# Nanobody variants against an ABM domain-containing protein

The target is an ABM domain-containing protein from Actinomycetes.

Target sequence: MVMSMHWAEATPEQYDTVRDAVRWEEIPAAGGQMHVAWFDAQGLHVTDVWESQQAFETFFAERLAPAIQKAGITGAPDTSFHPLHRRHIAPDVSGAA

Starting nanobody: EVQLLESGGGEVQPGGSLRLSCAASGFSITYMHLSWYRQAPGKQREWVSTISYDGRTEYAESVKGRFTISRDNAKNTLYLQMSSLRAEDTAVYYCAAGSLFLPSSYRRDPEAYVYWGQGTLVTVKP

In silico complex, binder last:
């Protein structure tokens, strides 16, 4: 499962606040596989790979949403889910960058 | 611990009113669709009402105009205000919370909901 998410009003500082509060790099989300995030003029963009949509939704409701509210992020995310066709990671790519 | 807990059920005369509450713990309801279902003795569970994460409401035809669904995200709680109650409203009432991205065709399907309460009994006396 590939997830695409966009937050128009999230900043790098707010993202870092949520990451620090949730600690998903130290306490992995059940079913989480890959996480890529970037910013442009339209805000925060996230692309994730999960075992299932339900695994992401559980993590979102139980761990992310409370931290997002505390960080002051407003609005709702624009999110879509797509079947994974193929995943490939270069052999020498390690975890967090 | 993840939980939905209903309260506010009881006995009431026909034409009376009750307010049901459903408190969530262990997760945030802010980005979830929330529903009430009910099950009368010997019947299948039926959909009663849904409130979307953005506040839009839908009602089963049998309760439209008599029941009002609402949510308070700050209190992490879902409500059902029931008025003009009838004997056929007698049932166990369940709250449920589901996917942020449920298509409208799945909002009435109980299989689409992740969290369920244990239920609260509403009895409308003859």
């Amino acid at each position: 499962m590939v997830m695409s998410m966009h937050w128009a009003e999230a900043t790098p500082e707010q993202y870092d606040t949520v990451r620090d509060a949730v600690r998903w790099e130290e306490i992995p989300a059940a079913g989480g596989q890959m996480h890529v995030a970037w910013f442009d003029a339209q805000g925060l963009h996230v692309t994730d790979v999960w075992e299932s949509q339900q695994a992401f939704e559980t993590f979102f409701a139980e761990r992310l949403a409370p931290a997002i509210q505390k960080a002051g992020i407003t609005g709702a995310p624009d999110t879509s889910f797509h079947p994974l066709h193929r995943r490939h990671i270069a052999p020498d790519v390690s975890g967090a960058a | 611990e993840v939980q939905l807990l209903e309260s506010g059920g009881g006995e009431v005369q026909p034409g009376g009113s009750l307010r049901l509450s459903c408190a969530a713990s262990g997760f945030s309801i802010t980005y979830m669709h929330l529903s009430w279902y009910r099950q009368a003795p010997g019947k299948q569970r039926e959909w009663v009402s849904t409130i979307s994460y953005d506040g839009r409401t839908e009602y089963a035809e049998s309760v439209k105009g008599r029941f009002t669904i609402s949510r308070d995200n700050a209190k992490n709680t879902l409500y059902l205000q029931m008025s003009s109650l009838r004997a056929e409203d007698t049932a166990v009432y369940y709250c449920a919370a589901g996917s942020l991205f449920l298509p409208s065709s799945y909002r009435r399907d109980p299989e689409a909901y992740v969290y369920w309460g244990q239920g609260t009994l509403v009895t409308v006396k003859p």

All structures and binding effects described here are computed predictions, not laboratory measurements.

## CDR3 and CDR1 around the target's G75–P77 loop

What does L100M do in the nanobody's CDR3 (numbering each chain sequentially)? The modelled interaction gets much stronger. Leucine only grazes the target's P77, whereas methionine rests against it, probably because its longer, unbranched side chain reaches the proline ring more easily. This variant becomes the template, the best design so far, on which new swaps are made.

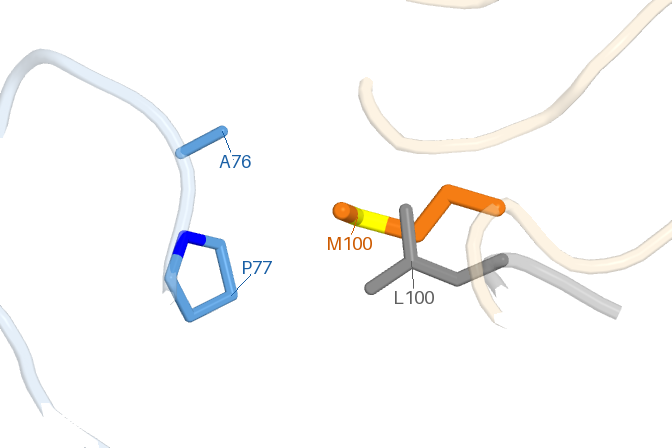
L100M beside target A76 and P77, with the old side chain gray, the new one orange and target residues blue. These views use one predicted model apiece and draw its polar contacts as dashes; only those that persist from model to model count as bonds in the text.

How does Y31S in CDR1 compare? It is expected to hurt badly. The binder's Y31 lies against target W7, F60, A65, I68, A76 and P77, and hydrogen-bonds to the backbone of G75. With serine, no reliable binding arrangement emerges, suggesting that a small polar side chain cannot fill this largely hydrophobic site.

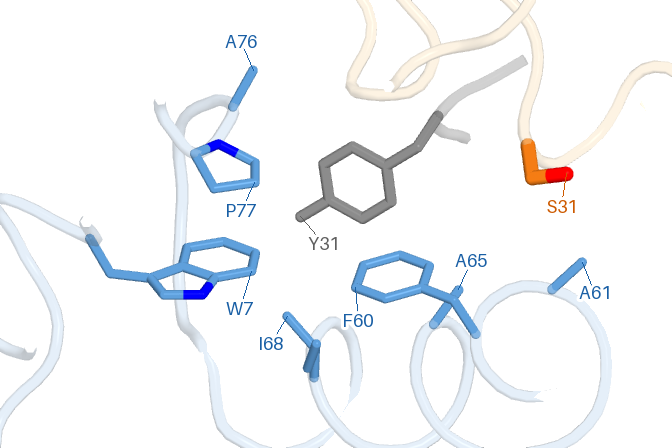
Y31S among target W7, F60, A61, A65, I68, A76 and P77.

What about Y31P/Y53K, spanning CDR1 and CDR2? The pair underperforms severely in silico, leaving the nanobody's placement uncertain. Both tyrosine rings disappear, including the one that Y53 lays on target A76. Proline may also distort CDR1, though this step cannot separate the two swaps.

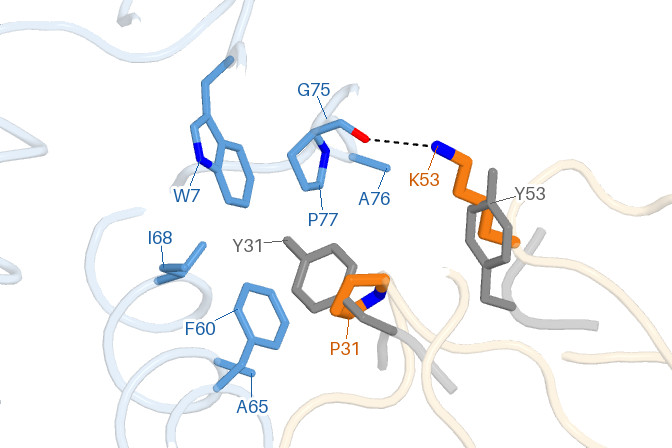
Y31P/Y53K with target W7, F60, A65, I68 and the G75–P77 loop.

## CDR1 and CDR3 along the target's helical face

Does G26R in CDR1 make a difference? The modelled interaction is essentially unchanged, and the template keeps glycine. Either residue merely brushes target E62, so the added positive charge forms no salt bridge.

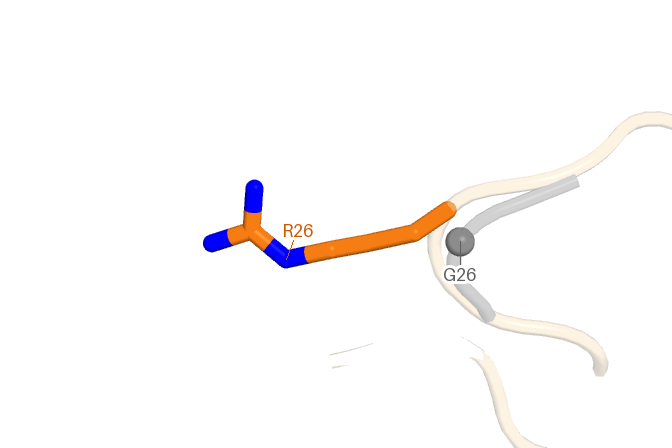
G26R, with no target residue near enough to be drawn.

What happens with Y31S/Y115K? The modelled interaction gets far weaker, and the complex cannot be placed with confidence. This step removes the binder's Y31 ring along with Y115, the CDR3 tyrosine that hydrogen-bonds to target E62. Since Y31S alone is already so damaging, the lysine's effect is unknown.

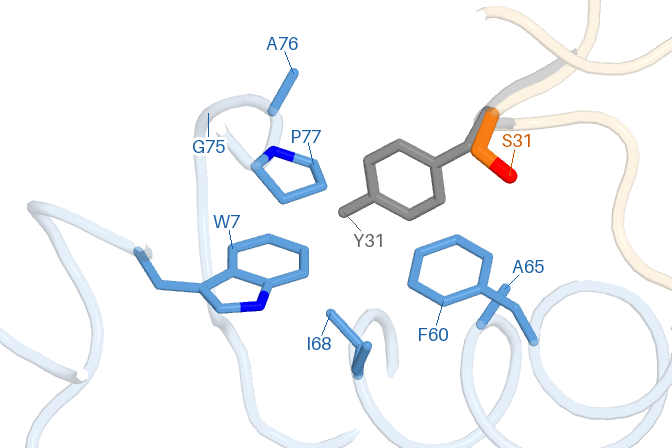
Y31S, overlaid on the template's pose, with target W7, F60, A65, I68 and G75–P77.

How does T30K/S99R fare? It is expected to hurt greatly. In the template, binder T30 hydrogen-bonds to target Q69, while binder S99 nestles against target E57 and hydrogen-bonds to it. The variant has no dependable bound structure. Arginine beside glutamate sounds attractive, but one or both long, charged side chains may not fit where short ones sit.

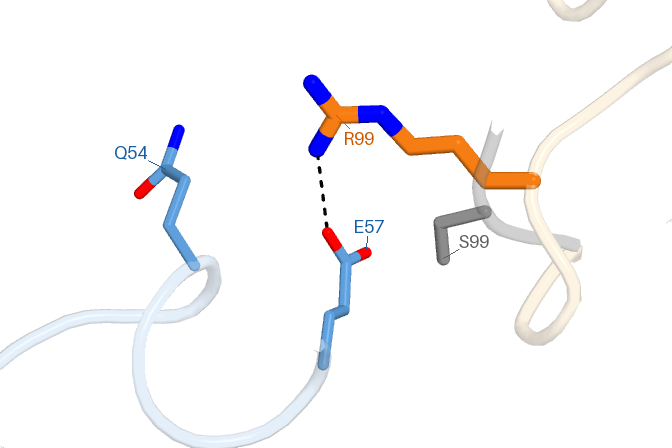
S99R near target Q54 and E57.

What comes of Y31F/V114K? It performs about the same in silico and is not carried forward. Phenylalanine keeps the ring's hydrophobic contacts but loses the hydrogen bond to target G75. In CDR3, where V114 has no steady partner, lysine touches and hydrogen-bonds to target T58. The ring at 31 seems to matter more than its hydroxyl, although a loss and a gain could be cancelling.

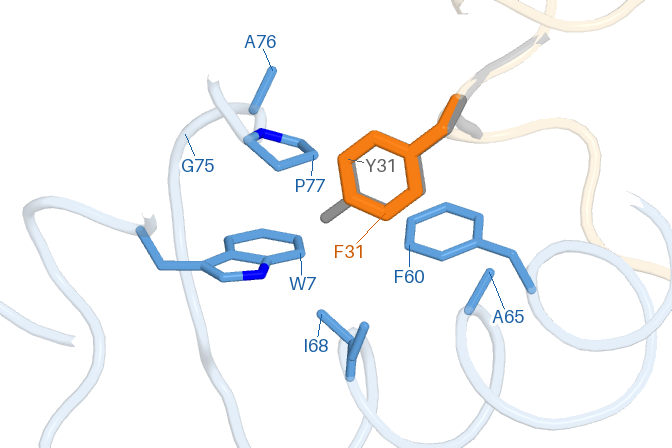
Y31F among target W7, F60, A65, I68 and G75–P77.

Where does G26N/T30S/Y115R land? It underperforms the template in silico. Binder N26 still only skims target E62, and S30 preserves the hydrogen bond to target Q69. Arginine at 115 replaces tyrosine's hydrogen bond to E62 with a salt bridge, while binder F27 loses its contact with target A61. That loss may contribute, and an exposed salt bridge often gains little because water competes for both charges.

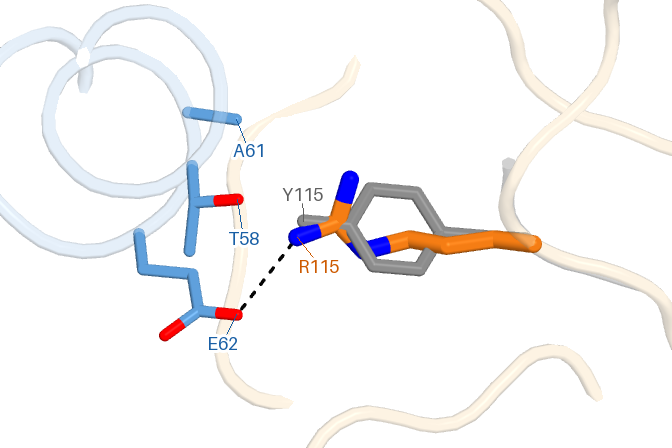
Y115R beside target T58, A61 and E62.

And T30L/Y31F/E58D? This combination is expected to help, and it becomes the template. Leucine trades the hydrogen bond to target Q69 for packing against that residue. F31 retains the ring contacts without the G75 bond, and binder position 58, in CDR2, has no stable target contact either way. Framework residue V2 also leaves target E62. Leucine's larger nonpolar surface is a plausible source of the gain, but none of these swaps is tested alone.

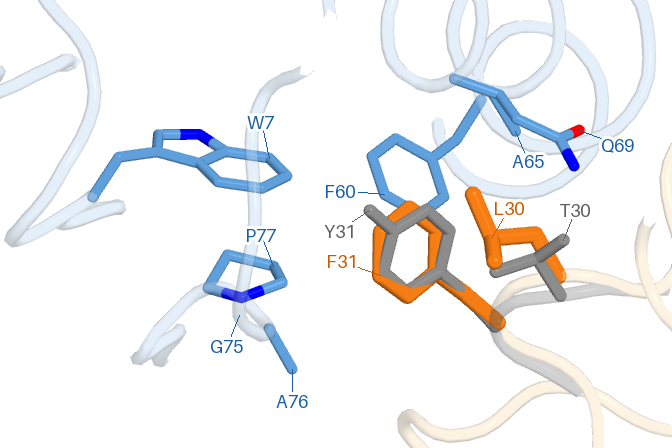
Y31F and T30L with target W7, F60, A65, Q69 and G75–P77.

Does V114L shift anything? The modelled interaction stays about level, so valine remains. Leucine reaches target Q54, binder V2 and Y115 gain packing against target E62, and binder M32 meets target A61. Meanwhile, a backbone hydrogen bond between binder N73 and target Q69 disappears. Extra contacts do not necessarily mean better predicted binding.

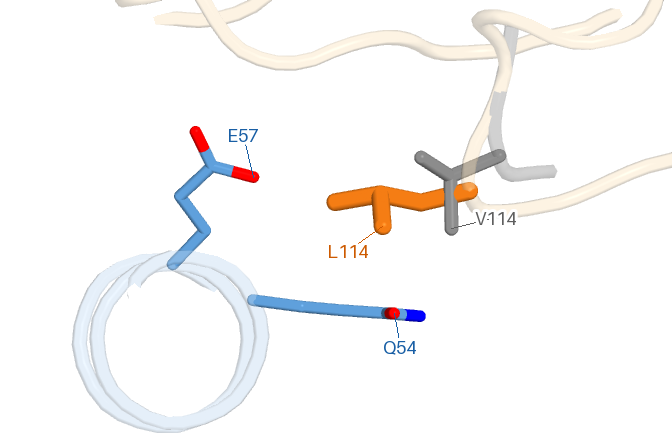
V114L near target Q54 and E57.

## The aromatic residues of CDR1 and CDR3 and their neighbors

What follows from F31Y/F101R/Y115G? The variant underperforms heavily in silico, with no convincing docked arrangement. The template's F101 lies against target F56, E57, F60, T79 and F81, a ring-rich patch that probably suits arginine poorly. Glycine at 115 also removes the side chain that bonds to target E62. Tyrosine at 31 is well tolerated in earlier templates, so the other swaps are the likelier causes.

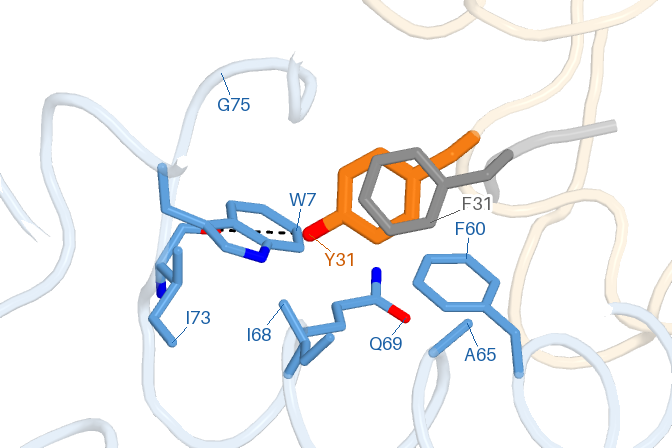
F31Y with target W7, F60, A65, I68, Q69, I73 and G75.

How does CDR1 take F27L/S28I/M32V? The modelled interaction gets much weaker, and the binding geometry becomes uncertain. In the template, binder F27 covers target A61 and E62, while S28 sits against target A65 and P66 and forms a backbone-to-backbone hydrogen bond with A61. Binder M32 has only a glancing contact with A61. Branched isoleucine may crowd this close approach, and losing the ring could add to the cost.

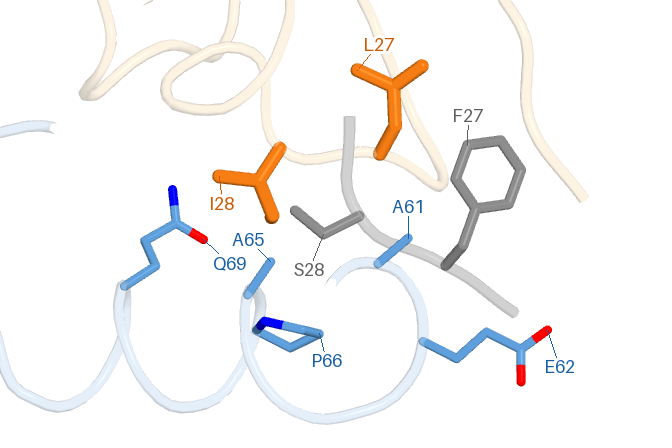
S28I and F27L beside target A61, E62, A65, P66 and Q69.

What does F27Y/S28L/S99Y bring? It is expected to hurt severely, and no trustworthy complex is predicted. All three side chains grow, including both serines that sit close to the target: S28 by A61, A65 and P66, and S99 by E57. Crowding would fit the other steps that enlarge these serines, though each of those also involves other swaps.

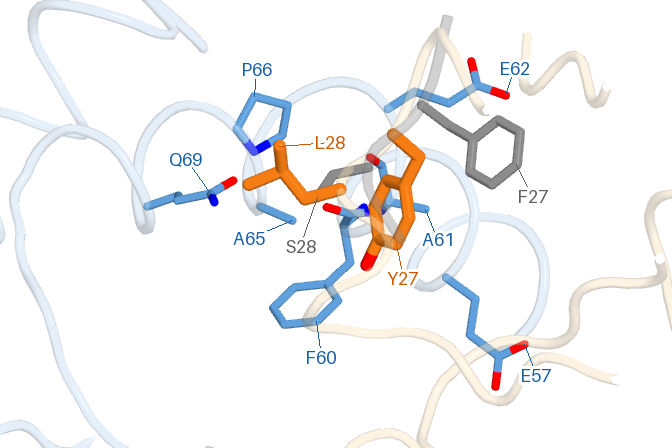
F27Y and S28L, overlaid on the template's pose, with target E57, F60, A61, E62, A65, P66 and Q69.

What is the effect of F31Y/L102Q? It outperforms the template in silico and takes its place. Tyrosine regains the hydrogen bond to the target's G75 backbone. In CDR3, where leucine has no lasting contact, Q102 hydrogen-bonds to target E57, while binder S99 gives up its own bond there. Binder F101 adds packing with target M5 and a backbone hydrogen bond with Q53, and binder V2 returns to target E62. Better polar pairing may explain the gain, and either swap could contribute.

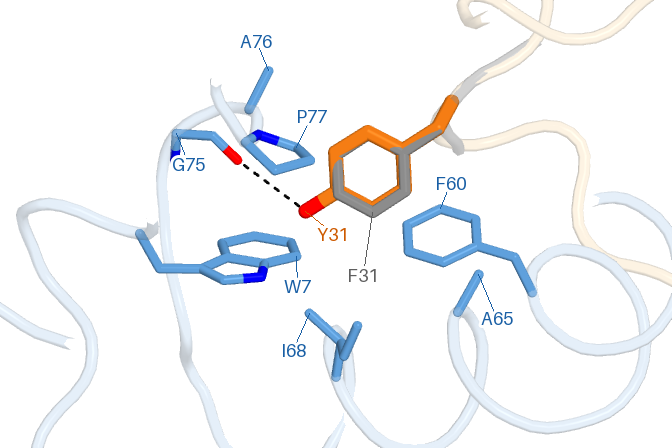
F31Y among target W7, F60, A65, I68 and G75–P77.

How about F27H/Q102L? The modelled interaction gets far weaker, so neither swap is kept. Histidine still touches target A61 and E62, though its smaller, more polar ring may pack less well. Leucine at 102 loses the hydrogen bond to target E57, which binder S99 resumes, and binder F101 loses its bond with target Q53 and its contact with P77. This fits a useful role for Q102, but F27H may share the blame.

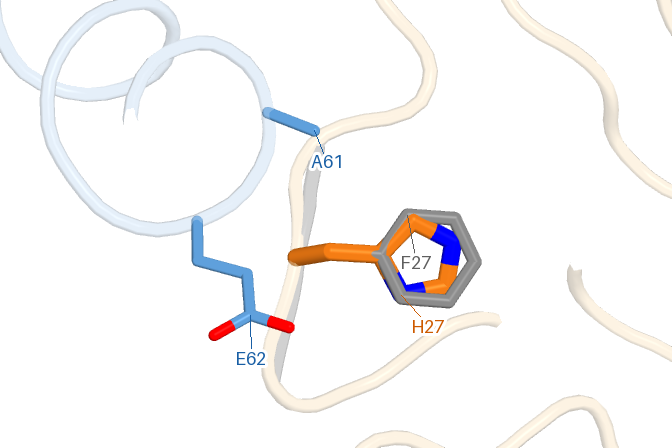
F27H against target A61 and E62.

How does CDR3 respond to F101T/Y115W? The pair is expected to hurt greatly, and the template stands. Before the swaps, binder F101 rests against target M5, F56, E57, F60, P77, T79 and F81 and makes a backbone hydrogen bond with Q53, while binder Y115 hydrogen-bonds to target E62. After them, the nanobody's position on the target is uncertain. Threonine is probably too small and polar to cover the ring's patch, and tryptophan lacks tyrosine's hydroxyl, but this step cannot tell the two effects apart.

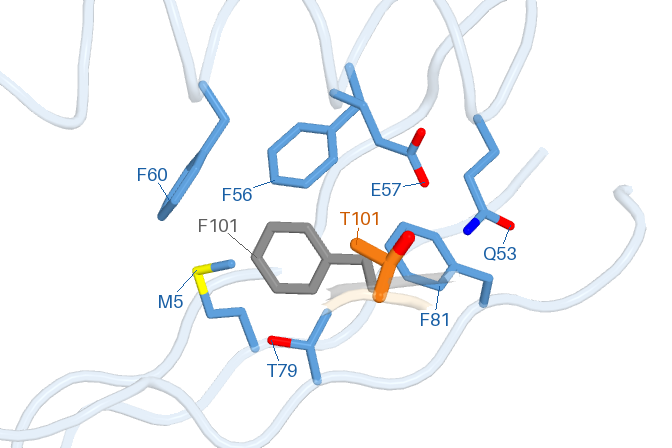
F101T, overlaid on the template's pose, with target M5, Q53, F56, E57, F60, T79 and F81.

## The whole interface

The best design overall comes from the F31Y/L102Q step. It carries T30L/E58D/L100M/L102Q relative to the starting nanobody, far outperforms it in silico, and has a confidently predicted interface.

Final nanobody: EVQLLESGGGEVQPGGSLRLSCAASGFSILYMHLSWYRQAPGKQREWVSTISYDGRTDYAESVKGRFTISRDNAKNTLYLQMSSLRAEDTAVYYCAAGSMFQPSSYRRDPEAYVYWGQGTLVTVKP

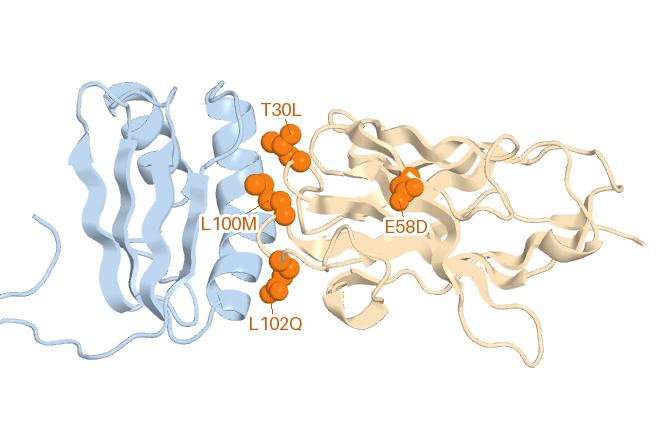
The final complex, with the target pale blue, the binder pale orange and the side chains of T30L/E58D/L100M/L102Q as orange spheres.

The predictions favor a binder built around aromatic anchors. Position 31 needs a ring, tyrosine or phenylalanine, against target W7, F60, A65, I68, A76 and P77. Binder F101 covers the patch around target F56, F60, T79 and F81, while F27 lies over target A61 and E62, although the evidence for these two comes from combined swaps.

Around the anchors, methionine at 100, against the target's A76–P77 loop, is the clearest individual gain. The best-ranked combination also has leucine at 30 against target Q69, small serines at 28 and 99, and neutral hydrogen-bond donors facing the target's glutamates: Q102 for E57 and Y115 for E62.

The predictions argue against removing the aromatic side chains or putting bulky residues at 28 and 99. They also give no support to simply adding positive charge: despite the glutamates on this target surface, no variant that introduces lysine or arginine outperforms its template in silico.